# Mutating a minibinder against a UspA domain-containing protein

The target is a UspA domain-containing protein from Spermatophyta.

Target sequence: MENEEHRWKEINLPTPFGKNKEPELERETGERRRGRDILVAVDHGAKSKHAFDWAIVHLCRMADTLHLVHVVSKSNFDVICGIRLSSDSNDEVLVEATQSLMEKLAVEAYEVAMVQTEARILEGDVGKAICREAARIKPAALVIGTRGRGIIRSVLQGSVGEYCFHNCISPVVIVPPKESGDQSVI

Starting binder: EKILFSYSDIDPDDFDFDELKDELLEIIEESEDDDDDDRRYRRYMLIVIDLETGEEYLIKFNDSGFEDVIDILEDILRTTGYEIYLYKQ

Every structure and binding outcome here comes from a prediction, and none from a measurement.

## I to F at position 59, G to Y at position 65

Q: What do two new rings, in the binder's third strand and a loop, do?

A: They put the mutant far behind the starting design in the prediction. Originally, I59 rests against target V173 and G65 grazes target P171. The mutant cannot be placed reliably, so crowding is only a guess.

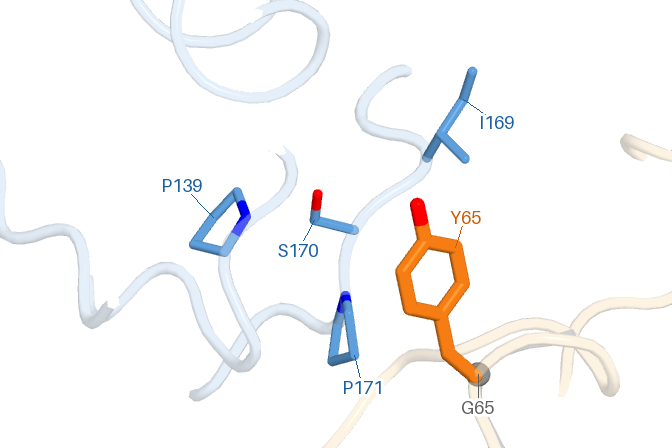
G to Y at position 65 near target P139, I169, S170 and P171, with the old side chain gray, the new one orange and target residues blue. Each close-up shows one of several predicted models, with close polar atoms joined by dashes; the text follows the consensus of the predictions, so the two can differ.

## E to P at position 1, Y to V at position 57

Q: How does changing the binder's first residue and shrinking a third-strand side chain turn out?

A: The mutant is a better predicted binder and becomes the best design so far. P1 gives up a salt bridge to target R153. V57 touches target W54 and V175, as the tyrosine did, but misses P176. Valine suits strands and may fit this hydrophobic patch more neatly, though neither mutation is tested alone.

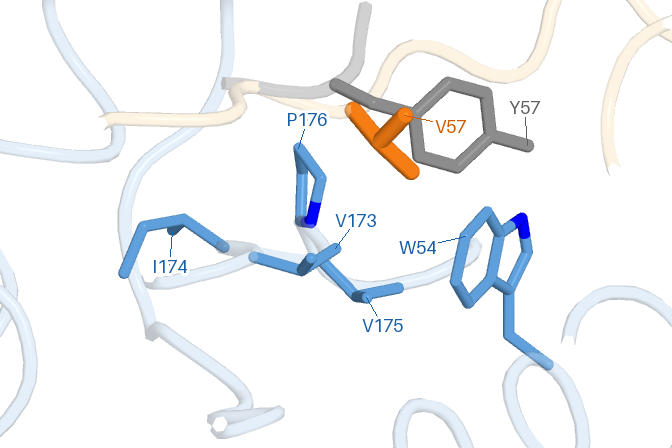
Y to V at position 57, with target W54, V175 and P176.

## V to A at position 57, D to G at position 68

Q: What about trimming position 57 further, along with a side chain in the binder's second helix?

A: This pair comes out behind in the prediction and is dropped. A57 still reaches target W54 but loses V175, and G68 loses target A140. Sparser packing or a helix loosened by glycine could be responsible.

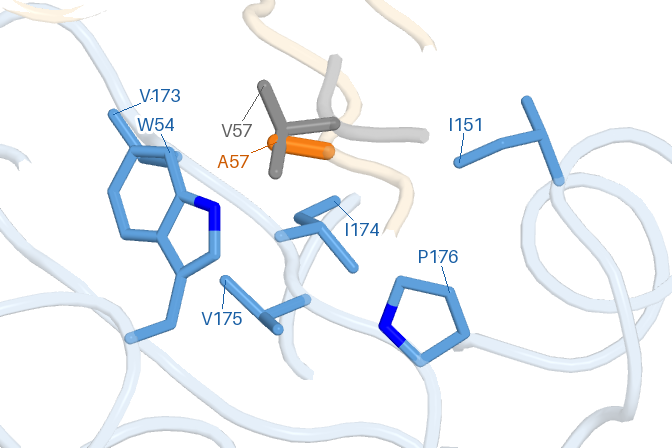
V to A at position 57, with target W54 and V175.

## R to Y at position 43, E to A at position 55

Q: Can the binder's second and third strands each give up a charge?

A: The change is predicted to be advantageous, and both mutations are carried forward. R43 hydrogen-bonded to the backbone of target H166, whereas Y43 lies against target F165, a plausible gain from pairing aromatic rings. Position 55 stays marginal, brushing target P176 instead of H50 and W54. Binder V57 slips off target V175.

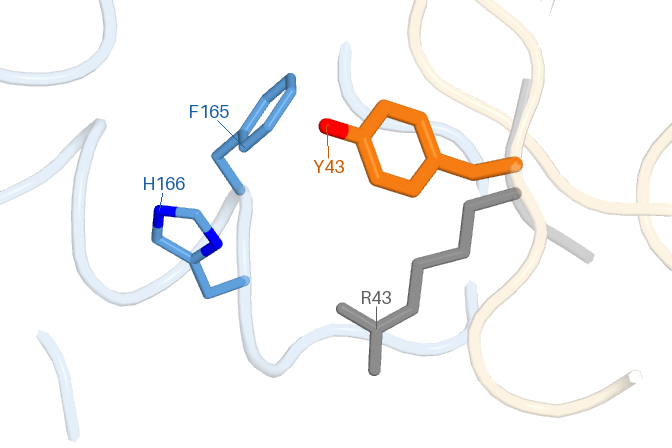
R to Y at position 43, with target F165 and H166.

## A to Q at position 55, G to Q at position 65, D to T at position 75

Q: How do neutral polar residues fare in the binder's third strand, a loop and the second helix?

A: The mutant comes out ahead in the prediction and is now the best design so far. Q55 touches target W54 and K178 and hydrogen-bonds to the P176 backbone. Q65 meets target P171 and bonds to the I169 backbone. T75 trades salt bridges with target R36 and R61 for hydrogen bonds, and adds contact with target L59. Binder V57 also regains target V175. The glutamines may help by engaging two barely used positions, but the credit is shared.

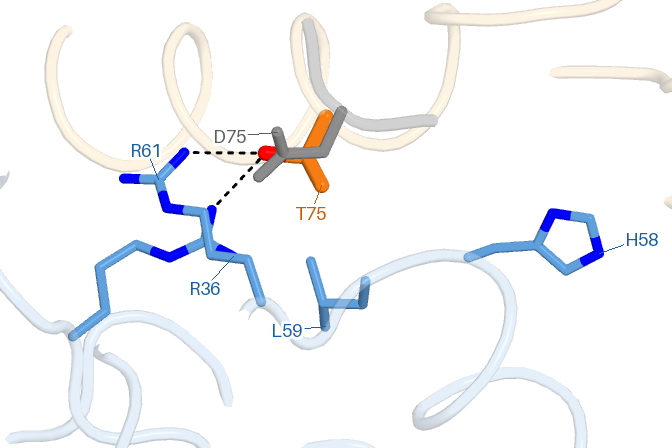
D to T at position 75, with target R36, L59 and R61.

## I to V at position 47, L to I at position 58, R to M at position 78

Q: Do two conservative strand swaps and a neutralized loop residue matter?

A: The mutant is level in the prediction and is not kept. V47 loses target I151. I58 exchanges target I151, F165 and I174 packing for V155, but retains its backbone hydrogen bond to I174. Position 78 had little contact to lose. Fresh contacts, including binder M45 with target I152, may compensate.

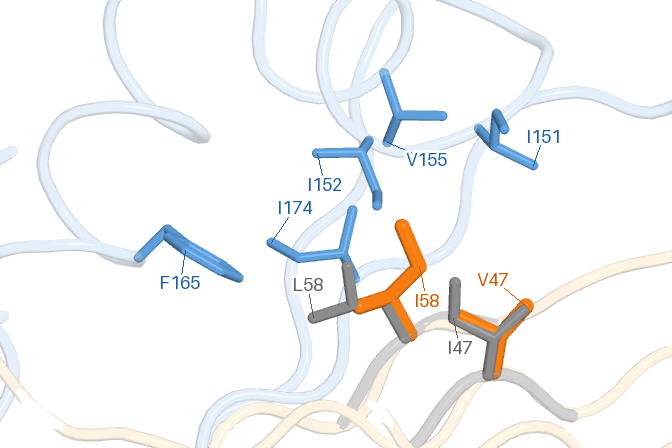
L to I at position 58 and I to V at position 47, with target I151, V155, F165 and I174.

## V to K at position 57, K to I at position 60

Q: What if the lysine moves along the binder's third strand?

A: The result is a far poorer predicted binder. K57 keeps target W54 but loses V175. I60 still pairs with the target V172 backbone and touches F165, but cannot hydrogen-bond to F165's backbone. Binder M45 and L58 also leave F165. A charge in the hydrophobic spot at 57 is one likely cost.

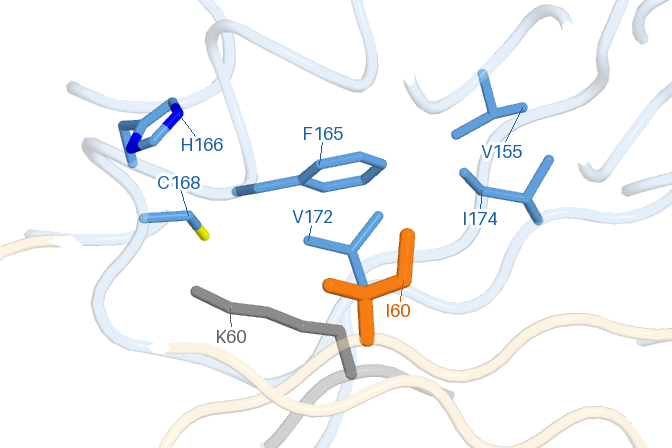
K to I at position 60, with target F165 and V172.

## I to P at position 59, V to F at position 69

Q: What happens with proline in the binder's third strand and phenylalanine in its second helix?

A: The pair is predicted to be severely damaging. I59 and V69 had touched target V173 and P171, respectively, and now no dependable binding arrangement emerges. Proline lacks a backbone NH and may distort the strand that pairs with the target, though the bulky F69 could contribute.

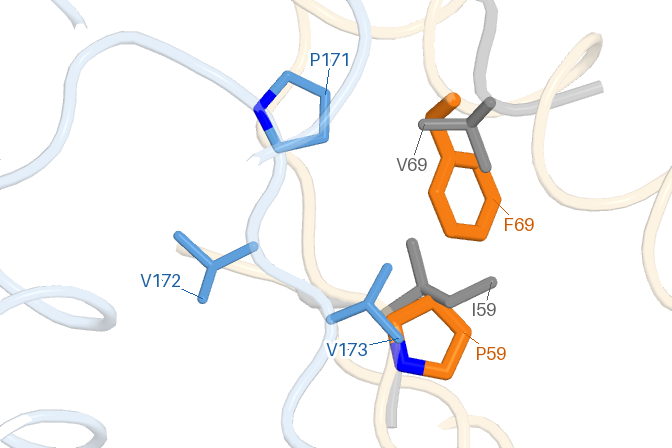
I to P at position 59 and V to F at position 69, with target P171, V172 and V173.

## I to Y at position 59, D to V at position 71

Q: How does a ring in the third strand combine with removing a helix charge?

A: The mutant falls far behind in the prediction. Y59 keeps target V173 and adds W54. V71 forfeits salt bridges to target R36 and R61, and binder T75 loses its bond to R36. Leaving those arginines without an acidic partner probably hurts, and Y59 may be too large.

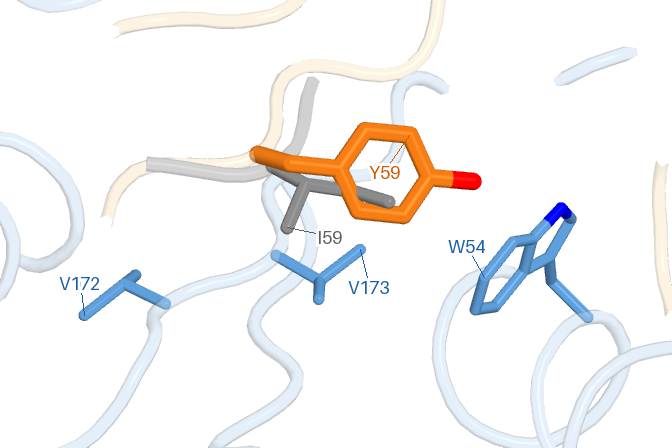
I to Y at position 59, with target W54 and V173.

## M to L at position 45, I to V at position 76

Q: Can the second strand and second helix take slightly smaller hydrophobic residues?

A: Both together are predicted to be tolerated, without displacing the best design so far. L45 preserves the contact with target F165, and V76 the one with target W54. Greasy character seems to matter more here than exact shape.

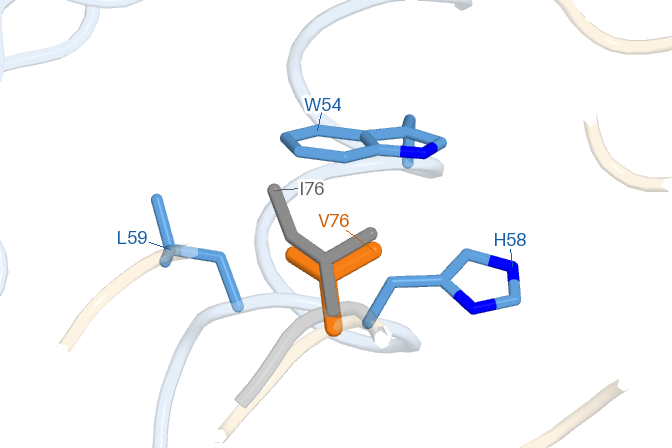
I to V at position 76, with target W54, H58 and L59.

## D to N at position 50, I to K at position 76

Q: What follows from removing a second-strand acid and adding a helix lysine?

A: This makes a much poorer predicted binder. N50 loses only a faint contact with target H58. K76 abandons target W54 to lie against H58 and hydrogen-bond with it. The new bond seems poor payment for hydrophobic contact with tryptophan, although N50 may also play a part.

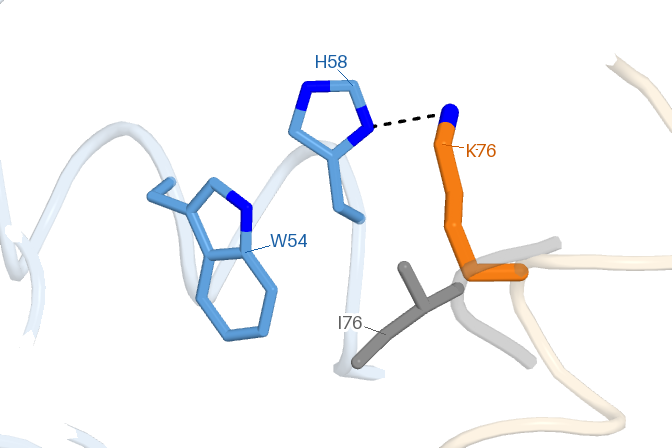
I to K at position 76, with target W54 and H58.

## Q to H at position 65, I to L at position 76

Q: What about histidine in the loop and leucine in the helix?

A: The prediction is essentially unchanged, and neither is adopted. H65 reproduces glutamine's contacts with target P171 and the I169 backbone. L76 holds target W54 and adds H58. Each substitute appears to do its predecessor's job.

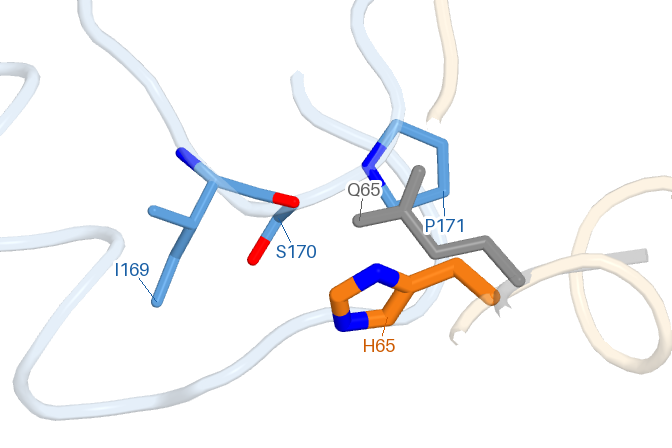
Q to H at position 65, with target I169, S170 and P171.

## L to I at position 58, Q to L at position 65

Q: How does isoleucine in the third strand fare alongside a hydrophobic loop residue?

A: The mutant draws level in the prediction and is set aside. I58 again turns to target V155 while maintaining backbone pairing with I174. L65 loses the hydrogen bond to target I169 but sits against S170 and P171, suggesting that bond is replaceable.

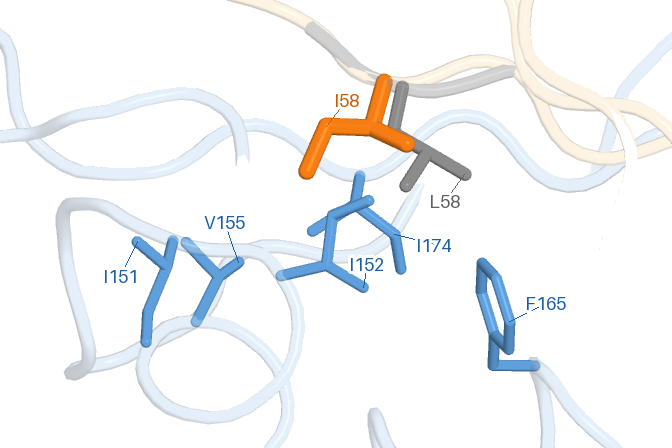
L to I at position 58, with target I151, V155, F165 and I174.

## K to Y at position 60, Q to R at position 65, V to L at position 69

Q: What do larger side chains in the third strand, loop and helix achieve?

A: They are predicted to be neutral overall and are not retained. The binder shifts position. Y60 loses the hydrogen bond to target F165 but touches F165 and I174 and still pairs with V172. R65 lies along target I169, bonding to S170 and the P139 backbone, while L69 only skims target P171. Gains and losses may cancel.

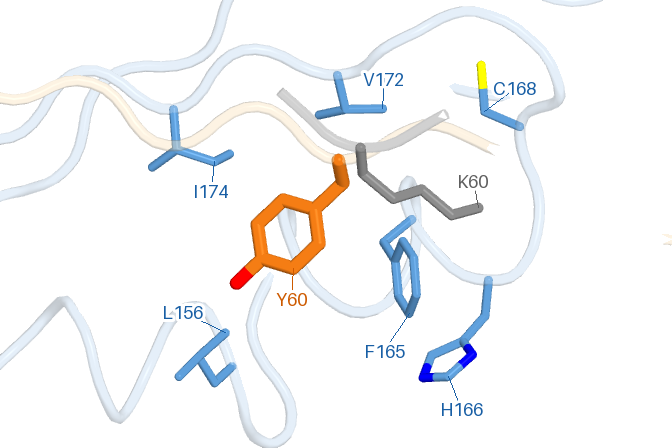
K to Y at position 60, with target F165, V172 and I174.

## D to E at position 50, D to S at position 71

Q: What if a strand aspartate grows and a helix aspartate becomes serine?

A: The mutant comes out behind in the prediction. E50 loses its slight touch on target H58. S71 hydrogen-bonds to target R36, but the salt bridges to R36 and R61 disappear, again suggesting that charge matters here. Binder Y43 and M45 also lose target F165, which clouds the explanation.

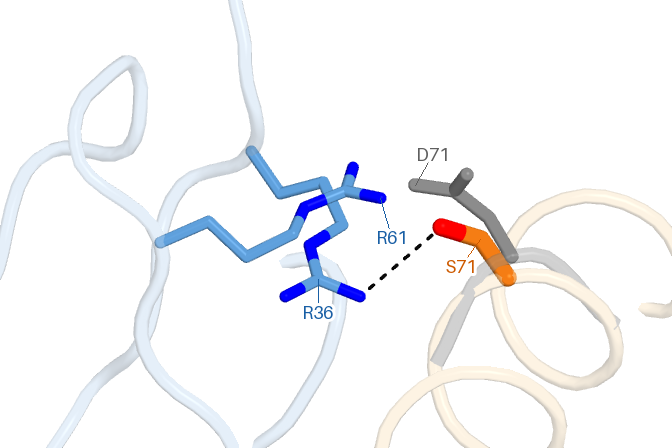
D to S at position 71, with target R36 and R61.

## T to N at position 53, K to E at position 60, Q to F at position 65

Q: How does a third-strand charge reversal fare with two loop mutations?

A: The combination is predicted to be highly damaging. N53 comes just within reach of target K178, and F65 replaces a hydrogen bond with packing across target I169, S170 and P171. E60 keeps its pairing with target V172 but loses the bond to F165. Tyrosine lost that too, so a negative charge near backbone carbonyls is a likelier, though unproven, culprit.

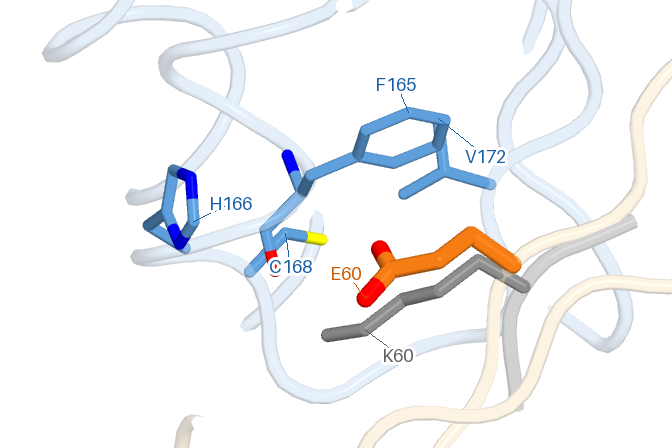
K to E at position 60, with target F165, C168 and V172.

## Q to L at position 55, I to M at position 72, T to A at position 75

Q: Can nonpolar residues serve at these strand and helix positions?

A: They are predicted to be tolerated, and the best design so far stands. L55 touches target P176 and K178 without hydrogen bonding. M72 keeps target L59 and A141, exchanging A140 for V173. A75 rests against target R61, its bonds to both arginines gone. Packing can apparently substitute for these polar contacts.

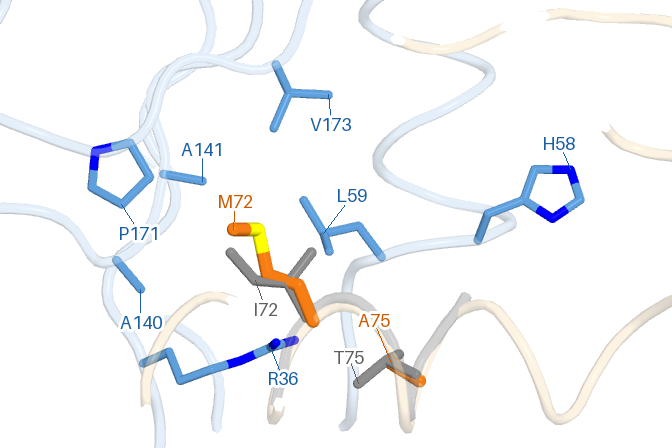
I to M at position 72 and T to A at position 75, with target R36, L59, A141 and V173.

## Q to K at position 55, E to I at position 56

Q: What does making the start of the third strand more positive do?

A: The mutant lands far behind in the prediction. K55 keeps target W54 but loses P176 and K178, perhaps repelled by the latter. E56 sat near the like-charged target E179, yet also touched I151 and bonded to its backbone. I56 does neither, and binder I47 and L58 lose I151 too. Either mutation could be responsible.

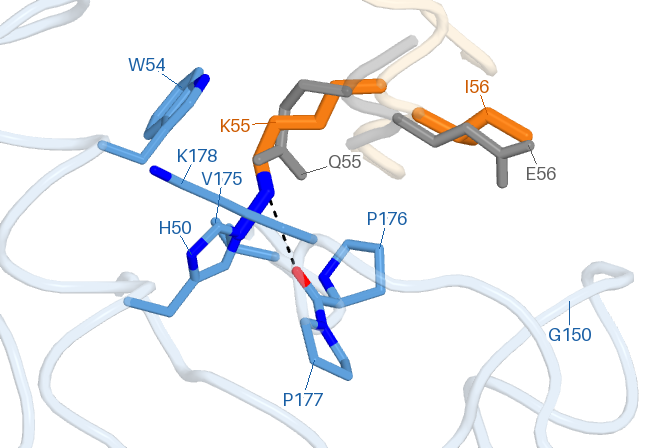
Q to K at position 55 and E to I at position 56, with target W54, P176 and K178.

## The overall best design

The best design is the mutant that introduced Q55, Q65 and T75, which also carries P1, Y43 and V57. It is a far better predicted binder than the start, with a confidently modelled interface.

Final binder: PKILFSYSDIDPDDFDFDELKDELLEIIEESEDDDDDDRRYRYYMLIVIDLETGQEVLIKFNDSQFEDVIDILETILRTTGYEIYLYKQ

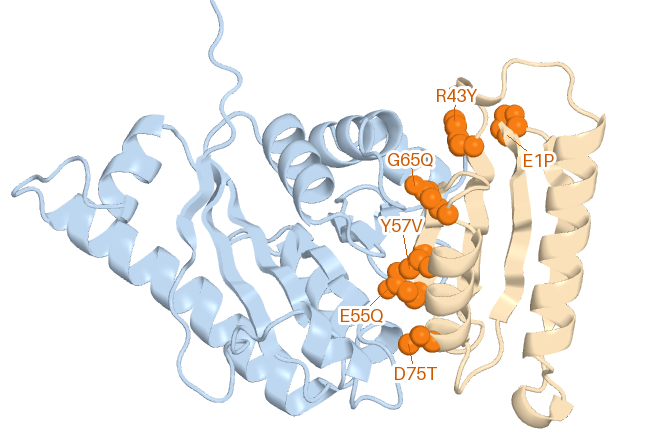
The final complex, with the target pale blue, the binder pale orange and side chains that differ from the start as orange spheres.

## What this target wants from a binder

The predictions favor a strand that pairs, through the backbone of binder positions 58 and 60, with target I174 and V172. Around it they favor hydrophobic side chains: valine at 57 against target W54 and V175, leucine or isoleucine at 58, isoleucine at 59 against V173, and Y43 plus methionine or leucine at 45 against F165. Lysine or tyrosine can serve at 60, and E56 is worth keeping for its hold on target I151.

On the binder's helix, they favor aspartate at 71 facing target R36 and R61, and aliphatic residues at 72 and 76 against target L59 and W54, respectively. Positions 55, 65 and 75 accept both polar and nonpolar residues.

Because mutations came in groups, the warnings are inferences. The predictions disfavor designs with aromatics or proline at 59, lysine at 55, 57 or 76, alanine at 57, glutamate or isoleucine at 60, or no acid at 71.